Mutating an antibody Fv against NlpE

The surface this antibody Fv covered on NlpE, a copper resistance protein from Gammaproteobacteria, took in a hydrophobic patch on the strands, a proline-rich loop beside it and a neighbouring stretch rich in charged residues. All the structures here were computed, and every gain, loss or tie in binding is a prediction rather than a measurement.

Target sequence: MSGYRLATTLMMTLLISACATVEPEPAPKQYGTWSGTLPCADCAGIETRLTLFAQPRTYVLEEAYKGKPEPIEHSGTWSLLPPENAMDLGRIVLTNEKGTVDRQFRRLPEGGLKMLGKDGKDIRSELNYTLERKRISD

Starting Fv: VH: QVQLKESGPGILQPSQTLSLTCSFSGFSLSDSERIDSWIRQPSGKGLEWLAHIIGKDEKDYNPSLKSRLKISKDTSNNQVFLKITSVDTADTATYYCVQGAFEYWGQGTSVTVSS VL: DIVLTQSPGSLAVSLGQRATISCRASESVFGDLLDNLHWYQQKPGQPPKLLIYRASYRDSGIPDRFSGSGSRTDFTLTINPVEADDVATYYCQQLHSIPYTFGAGTKLEIK

Computed backbone of the complex, before any changes:
Amino acid sequence: MSGYRLATTLMMTLLISACATVEPEPAPKQYGTWSGTLPCADCAGIETRLTLFAQPRTYVLEEAYKGKPEPIEHSGTWSLLPPENAMDLGRIVLTNEKGTVDRQFRRLPEGGLKMLGKDGKDIRSELNYTLERKRISD
Amino acid sequence: QVQLKESGPGILQPSQTLSLTCSFSGFSLSDSERIDSWIRQPSGKGLEWLAHIIGKDEKDYNPSLKSRLKISKDTSNNQVFLKITSVDTADTATYYCVQGAFEYWGQGTSVTVSS
Amino acid sequence: DIVLTQSPGSLAVSLGQRATISCRASESVFGDLLDNLHWYQQKPGQPPKLLIYRASYRDSGIPDRFSGSGSRTDFTLTINPVEADDVATYYCQQLHSIPYTFGAGTKLEIK
Repeated sequence: MSGYRLATTLMMTLLISACATVEPEPAPKQYGTWSGTLPCADCAGIETRLTLFAQPRTYVLEEAYKGKPEPIEHSGTWSLLPPENAMDLGRIVLTNEKGTVDRQFRRLPEGGLKMLGKDGKDIRSELNYTLERKRISD
Repeated sequence: QVQLKESGPGILQPSQTLSLTCSFSGFSLSDSERIDSWIRQPSGKGLEWLAHIIGKDEKDYNPSLKSRLKISKDTSNNQVFLKITSVDTADTATYYCVQGAFEYWGQGTSVTVSS
Repeated sequence: DIVLTQSPGSLAVSLGQRATISCRASESVFGDLLDNLHWYQQKPGQPPKLLIYRASYRDSGIPDRFSGSGSRTDFTLTINPVEADDVATYYCQQLHSIPYTFGAGTKLEIK
């Protein structure tokens, strides 16, 4: 029984020391939430909510097609492409879990996100592709 | 190509209202993507930001002058306006209209407030 | 208000040498994932001309002998090599928080 006591004491000492130094990982901070109704070719519109988190950079995109009962949720990671000129605040690129570009957005001066084509270019349309920033408390 | 031109009264008396107009052309960004600003520079001195309009109608003012400043725009005529009430000699400066993230500047208009 | 302190107030540099201009912010100008500090060149009788935006990006048409570095509170404009056309006053400016503010300027001369 003496071998068990010595081994147990050493393991207890190591476990206590390891437990004393382990801090819980902080929850991901919400970077922002945007929402709006985006154009839909075969429906009255898509009620859209985008939430971006920091550290790590993950997203949740919620889409509810008007006239359909079930909202769709997308998730993955996001990145910021650097600005290409002084007015450019950079582009947000959403990448799904398969590593495919899901959506791209241009950051606007008033804090909104303007949806782009998957190639990162402006969508040629007179329709509104802008999501408005929501206050974090919401 | 972006072009900006300020116009103003040149010379004012103390207590009058300074009215400035910026006329612009060649800017391809929509209202939601545009920032219109006013900045001034007294002769031989530094630059002071006065006001901006972001997007459709989000206005902000330099707090040190806020009670005297009014910024507005006329999108159909490509014009931005600034009014400064109750001027005094400290308002003597060159006034610039500026667009974007301050990459496009007009040539400036000189304003003198003489006693 | 964010105070931007430029140093030196003036400097004289020989042609072909390096000029270094410092800008220190009284509080961080990092926001929305960018360092919101710009550098301008101004020659007498002209409006300011944008050189560097968001700390380190050259504006279109600016020669690569102009470079910006730094983040948050400490920023540097470097001109290397200095040419005769570079005689001007240089300003840093923060676009982080209202009121937007400028440094007092640094006057560059050729010695």

Numbering runs sequentially along each chain, not by an antibody scheme. Fv residues are labelled heavy or light, and all others belong to NlpE. The template means the best design so far.

In the starting model, light Leu33 in CDR-L1 sat on the patch of Tyr31, Trp78 and Leu80, with light Asp32 making polar contacts alongside. Light Leu34, light Tyr53 and light Tyr57 lined the loop from Pro82 to Ala86, while the heavy chain covered Met87, Leu108 to Glu110, and Lys114.

For the first mutant, with heavy Leu29 to Lys, heavy Glu58 to Arg and light Asp32 to His, binding was predicted to be worse. Light Asp32 had hydrogen-bonded to Tyr31, made a backbone hydrogen bond with Arg107 and formed a salt bridge with Arg133. Histidine lacks the negative charge for that bridge, and heavy Leu29 had offered Met87 a nonpolar partner. Either loss could have mattered, but the complex could not be modelled reliably.

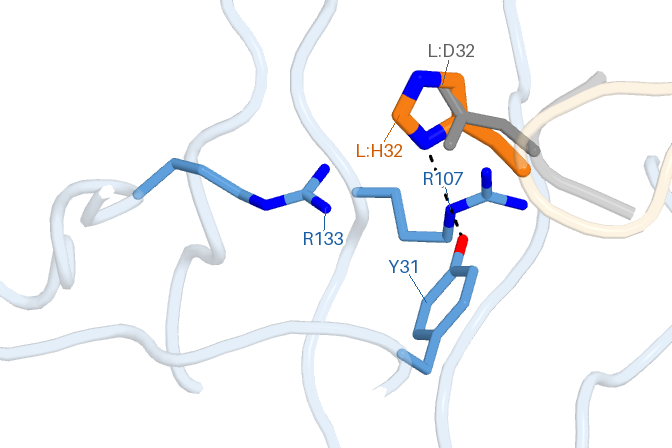
Light Asp32 to His near Tyr31, Arg107 and Arg133, with the old side chain gray, the new one orange and target residues blue. In every panel, a dashed line is a polar contact in that particular model; some don't hold up in repeat predictions, and the text doesn't count them.

When heavy Glu33 to Phe, heavy Glu58 to Asn, light Asp32 to Tyr and light Tyr53 to His were applied, the predicted interaction weakened. No dependable structure emerged. The mutations removed the acids that had paired with Lys114 and Arg133, along with light Tyr53, a framework residue that had lain along Pro83, Asn85 and Ala86 and hydrogen-bonded to the backbone of Glu84 and Asn85.

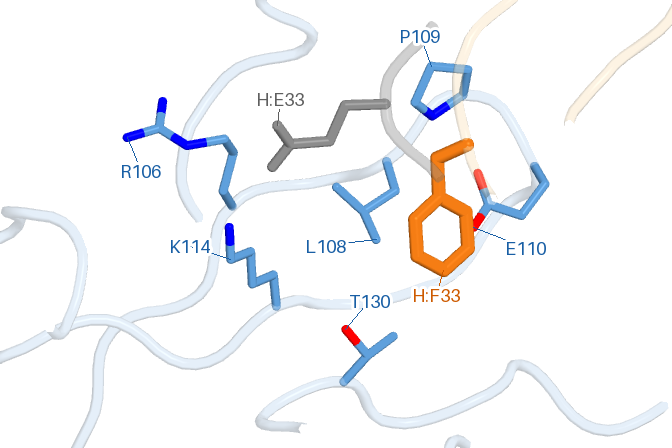
Heavy Glu33 to Phe, superposed on the template's pose, near Leu108, Pro109, Glu110 and Lys114.

The model said that heavy Leu29 to Lys, light Leu33 to Ile, light Leu34 to Asn and light Arg54 to His weakened the interface greatly. The Fv's position became uncertain. Light Leu34 had rested against Pro83 and Leu89, nonpolar neighbours that probably suit an amide poorly. Isoleucine at light 33 stayed hydrophobic, but it branches closer to the backbone and may have fitted the Trp78 patch differently.

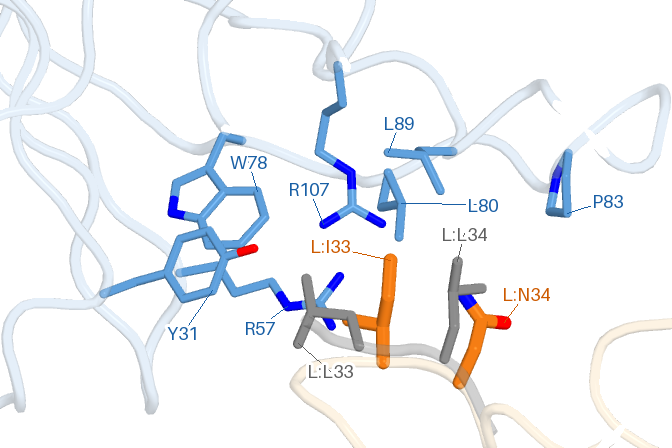
Light Leu33 to Ile and light Leu34 to Asn, superposed on the template's pose, near Tyr31, Trp78, Leu80, Pro83 and Leu89.

After heavy Glu33 to Tyr, heavy Gly100 to Asn, light Leu33 to Phe and light Asp59 to Thr, predicted binding was better than the template's. Light Phe33 kept Tyr31, Trp78 and Leu80 and also reached Arg57, so the larger ring plausibly covered the patch more fully. Heavy Tyr33 in CDR-H1 gave up the salt bridge but lay against Leu108 and Lys114. Heavy Asn100 in CDR-H3 settled on Met87, which glycine had only grazed, while heavy Leu29 let go of it. Light Thr59 made no lasting contact. No one mutation could be credited, and all four went into the new template.

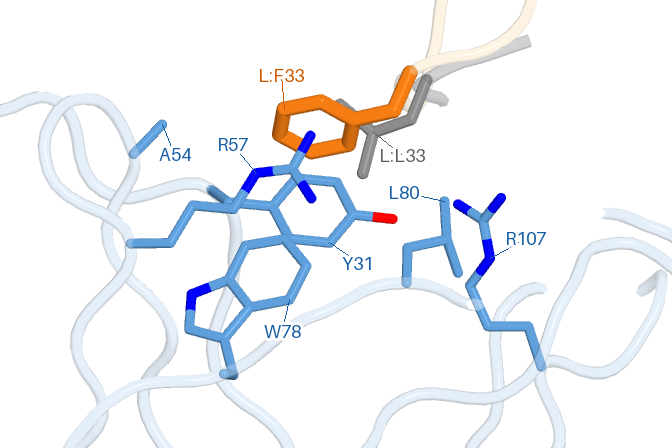
Light Leu33 to Phe among Tyr31, Arg57, Trp78 and Leu80.

In the mutant with heavy Ser32 to Asp, heavy Gly55 to Asp and light Phe33 to Arg, the computed interaction was much weaker. With no trustworthy pose, the cause is an inference. Arginine would bring a positive charge onto the hydrophobic patch beside Arg57, and heavy Asp32 a negative one near Glu110.

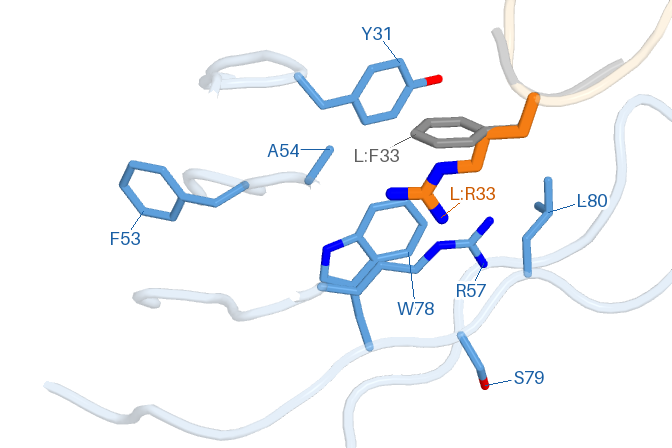
Light Phe33 to Arg, superposed on the template's pose, near Tyr31, Arg57, Trp78 and Leu80.

Next came heavy Arg34 to Leu, light Tyr53 to Leu and light Tyr57 to Gly, which were predicted to worsen binding sharply. Light Tyr57 in CDR-L2 had packed against Pro82 and Pro83, and aromatic rings generally make good partners for proline. Removing both tyrosines probably stripped the loop of much of its support, though the resulting model was too uncertain to show it. Heavy Arg34 had only brushed Met87.

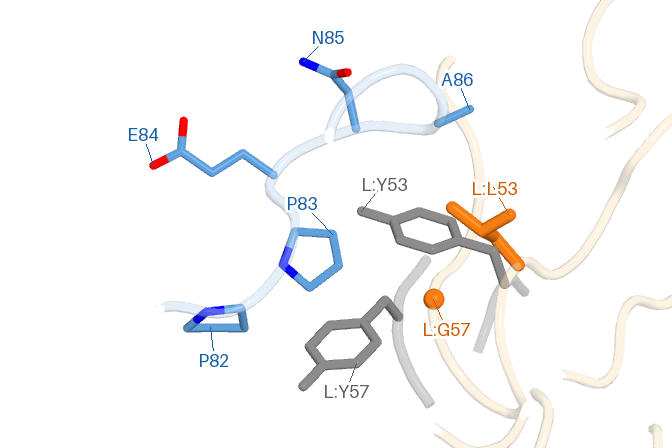
Light Tyr53 to Leu and light Tyr57 to Gly beside the loop from Pro82 to Ala86.

For the mutant with heavy Tyr33 to Glu, heavy Ile54 to Asn, light Phe33 to Leu and light Leu95 to Ile, predicted binding was about the same. Heavy Glu33 lost Leu108 and Lys114, heavy Asn54 lost Pro109 and Glu110, and heavy Ile35 came away from Met87 and Pro109. However, light Leu33 still held the hydrophobic patch, trading Arg57 for Arg107, and light Asp32 gained a hydrogen bond to Tyr31 and a salt bridge with Arg107. Those gains may have offset the losses. Light 95 stayed out of contact, and the template was kept.

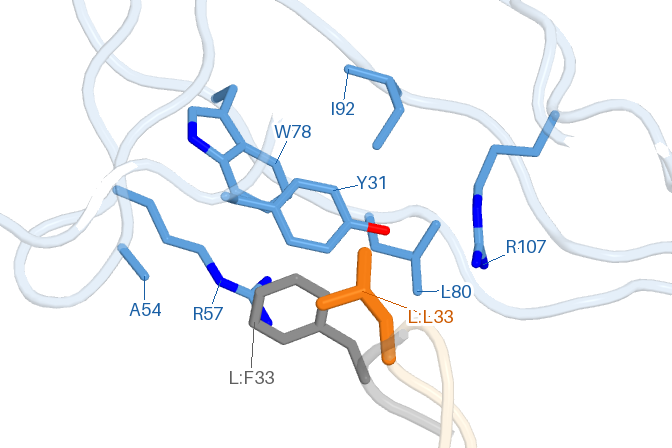
Light Phe33 to Leu with Tyr31, Arg57, Trp78, Leu80 and Arg107.

With heavy Arg34 to Phe, heavy Lys56 to Arg, heavy Glu58 to Val and light Phe33 to Met applied, the modelled interaction weakened markedly. No reliable complex was obtained. Only light Phe33 had made substantial contact, and flexible methionine may have fitted the patch less well than leucine or phenylalanine. The heavy mutations could equally have disturbed their own loops.

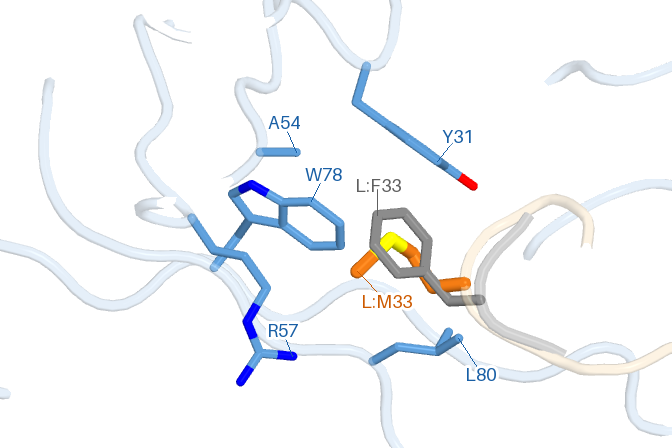
Light Phe33 to Met near Tyr31, Arg57, Trp78 and Leu80.

The model said that heavy Tyr33 to Glu, heavy Ile54 to Gly, heavy Asn100 to Gly and light Phe33 to Leu weakened the interface. Light Leu33 again held its patch, but heavy Gly54 lost Pro109 and Glu110, and heavy Gly100 only skimmed Met87. Heavy Ile35 slipped off Met87 and Pro109, and heavy Ala101 off Met87. The same two reversions at heavy 33 and light 33 had appeared in the seventh mutant, which tied, so the glycines were the likelier problem, leaving too little side chain on this surface.

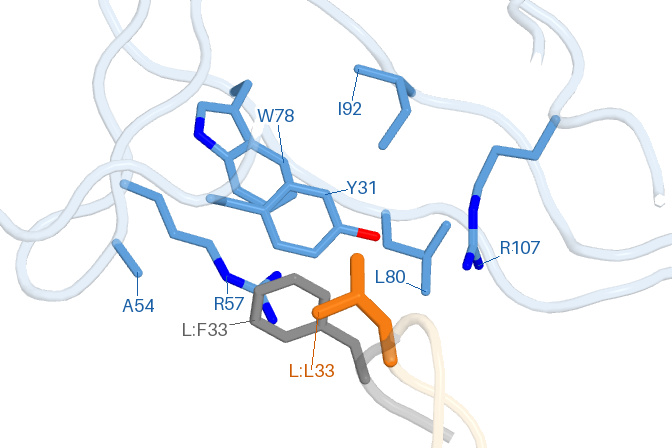
Light Phe33 to Leu beside Tyr31, Trp78, Leu80 and Arg107.

After heavy Gly55 to Lys, light Phe33 to Tyr, light Leu34 to Gln and light Arg54 to Ser, predicted binding was far worse than the template's. The pose was unresolved. Both CDR-L1 mutations added polar groups where nonpolar side chains had met Trp78, Leu80, Pro83 and Leu89. Burying a hydroxyl or amide without a hydrogen-bond partner is costly, which may explain the drop.

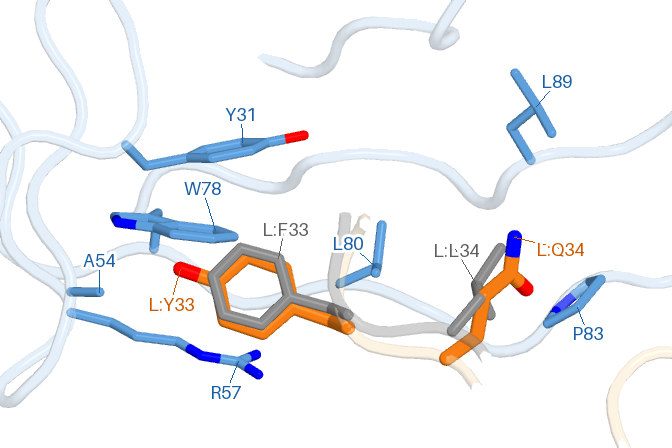
Light Phe33 to Tyr and light Leu34 to Gln, superposed on the template's pose, near Trp78, Leu80, Pro83 and Leu89.

In the mutant with heavy Ile54 to Phe, heavy Gly55 to Asn and heavy Ala101 to Ile, the computed interaction was strengthened. Heavy Ala101 had touched Ala86 and Met87, whereas the larger isoleucine spanned Met87 and Pro109, a good nonpolar match. Heavy Phe54 in CDR-H2 kept Glu110 but left Pro109, and heavy Asn55 made no stable contact. Nearby, heavy Tyr33 gained Met87 and a hydrogen bond to Glu110, and heavy Lys56 formed a salt bridge with Glu132. Heavy Glu103 lost Ala86 and light Phe33 lost Arg57. The gain may have come from this wider resettling, and all three mutations were carried forward as the template.

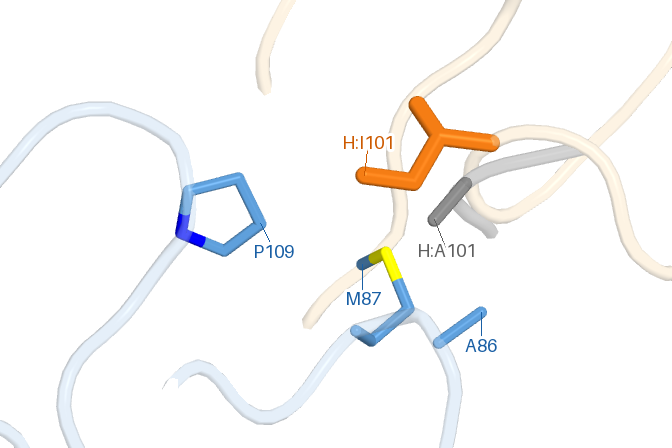
Heavy Ala101 to Ile with Ala86, Met87 and Pro109, the previous Fv superposed on the new pose.

Then came heavy Arg34 to Lys, light Leu34 to Ala, light Tyr53 to Ser and light Arg54 to Asp, which were expected to worsen binding greatly. The docking was uncertain. Alanine and serine were probably too short to cover Pro83 as their predecessors had. Light Arg54 had hydrogen-bonded to the Ala86 backbone in this template, and aspartate cannot donate such a bond from its side chain.

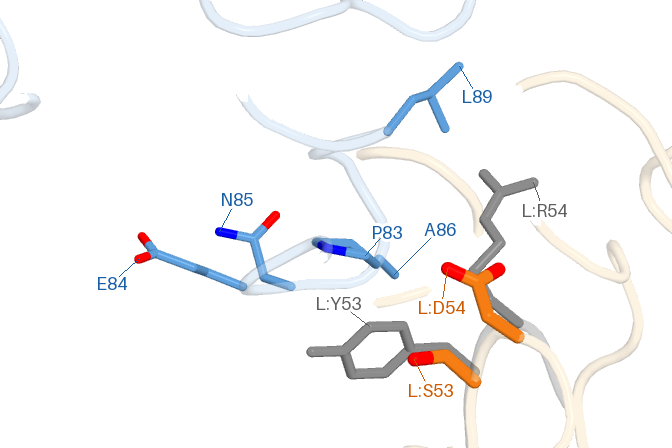
Light Tyr53 to Ser and light Arg54 to Asp, superposed on the template's pose, near Pro83 to Ala86 and Leu89.

For the mutant with heavy Ser30 to Gly, heavy Arg34 to Lys, light Asp32 to Asn and light Phe33 to Ser, predicted binding was far worse. No convincing pose was found. Asparagine keeps aspartate's shape but not the charge that had paired with Arg107, and serine would leave Tyr31, Trp78 and Leu80 largely uncovered. The heavy residues had made only glancing contacts.

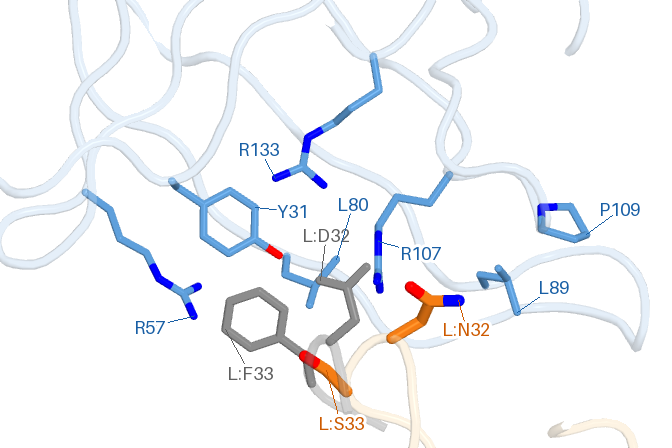
Light Asp32 to Asn and light Phe33 to Ser near Tyr31, Leu80, Arg107 and Arg133.

When heavy Arg34 to Trp, heavy Ile35 to Arg and heavy Ile101 to Leu were applied, the predicted interaction fell steeply. Both isoleucines had rested on Met87 and Pro109. A long, charged arginine looked the poorer match for that nonpolar pair, but without a reliable structure the leucine and the bulky tryptophan could not be cleared.

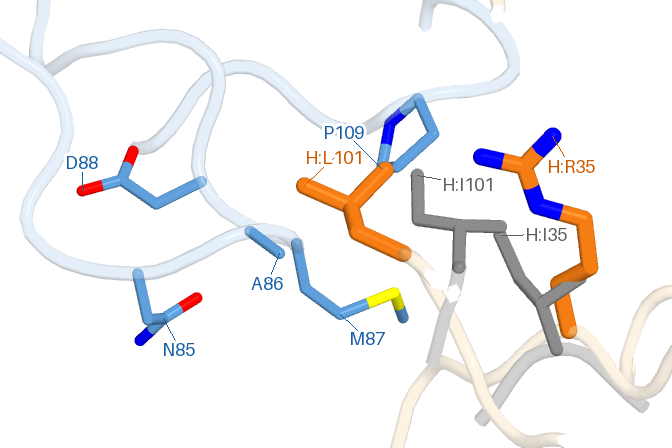
Heavy Ile101 to Leu and heavy Ile35 to Arg, superposed on the template's pose, near Met87 and Pro109.

The model said that heavy Leu29 to Gly, light Tyr53 to Val and light Tyr57 to Arg weakened the interface severely. Light Val53 touched only Ala86, giving up Pro83, Asn85 and the hydrogen bonds to the loop backbone, and light Arg54 lost its bond to Ala86. Light Arg57 still lay against Pro82 and Pro83 and added a hydrogen bond to the Pro83 backbone, while heavy Leu29 had merely grazed Glu126. That made the loss of light Tyr53 the likeliest cause.

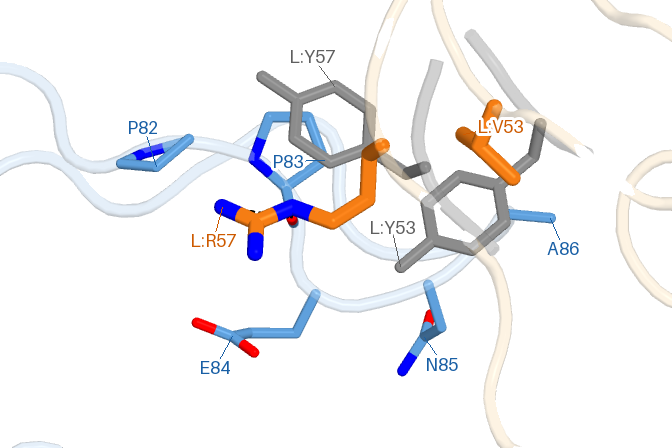
Light Tyr53 to Val and light Tyr57 to Arg along Pro82 to Ala86.

After heavy Ile35 to Phe, light Asp32 to Trp, light Tyr53 to His and light Arg54 to Leu, predicted binding was far below the template's. The complex was poorly defined. Tryptophan could not replace the salt bridge with Arg107, and histidine and leucine probably could not reproduce the bonds to the loop backbone. Heavy Phe35 may also have crowded Met87 and Pro109.

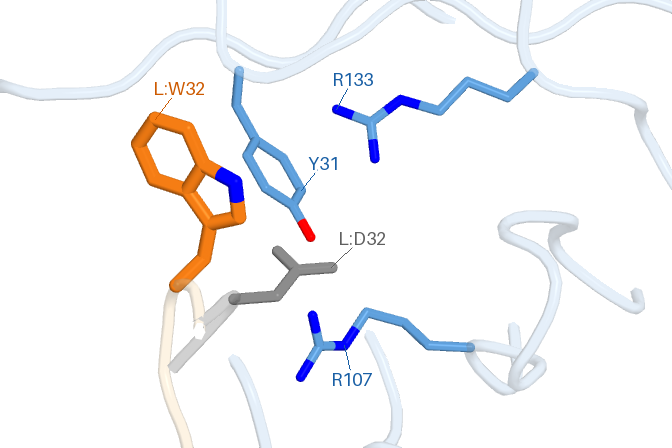
Light Asp32 to Trp, superposed on the template's pose, near Tyr31, Arg107 and Arg133.

In the mutant with heavy Leu29 to Ile, light Tyr53 to Leu and light Arg54 to Gly, the computed interaction was greatly weakened. The model gave no firm placement. The heavy mutation was conservative and peripheral, so suspicion fell on the light pair, whose new residues had no side-chain donors for the backbone of Glu84, Asn85 and Ala86.

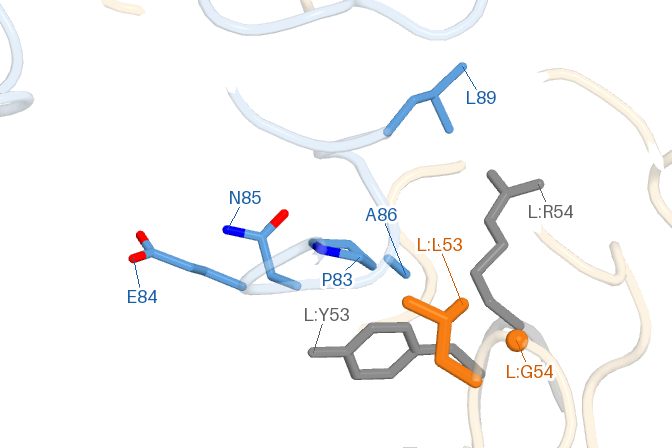
Light Tyr53 to Leu and light Arg54 to Gly, superposed on the template's pose, near Pro83 to Ala86 and Leu89.

The best design overall was the eleventh mutant, predicted to bind far better than the start, with moderate confidence in its modelled interface. It carried heavy Tyr33, Phe54, Asn55, Asn100 and Ile101, plus light Phe33 and Thr59.

Final Fv: VH: QVQLKESGPGILQPSQTLSLTCSFSGFSLSDSYRIDSWIRQPSGKGLEWLAHIFNKDEKDYNPSLKSRLKISKDTSNNQVFLKITSVDTADTATYYCVQNIFEYWGQGTSVTVSS VL: DIVLTQSPGSLAVSLGQRATISCRASESVFGDFLDNLHWYQQKPGQPPKLLIYRASYRTSGIPDRFSGSGSRTDFTLTINPVEADDVATYYCQQLHSIPYTFGAGTKLEIK

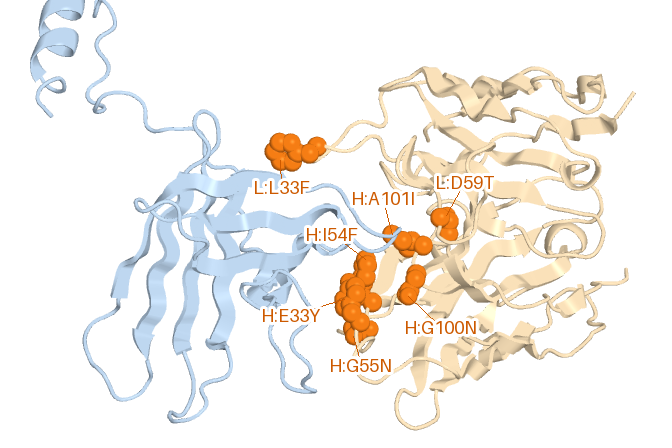
The final complex, with NlpE pale blue, the Fv pale orange and side chains that differ from the start as orange spheres.

Although no mutation was tested alone, the predictions favored phenylalanine or leucine at light 33 on Tyr31, Trp78 and Leu80, with aspartate at light 32 beside Arg107. Along the proline-rich loop they favored keeping light Leu34 for nonpolar packing, light Tyr53 and light Arg54 for backbone hydrogen bonds, and light Tyr57 against the prolines. The heavy chain had more room for change. It did best with isoleucines at heavy 35 and 101 and asparagine at heavy 100 around Met87 and Pro109, aromatics at heavy 33 and 54 by Glu110, and heavy Lys56 opposite Glu132.

The predictions argued against polar or charged side chains on the hydrophobic patches, losing the acid at light 32, shrinking light Tyr53 and trimming heavy-chain contacts to glycine. Every mutant that replaced heavy Arg34 also fared far worse, which its slight contact did not explain, so they favored leaving that residue alone too.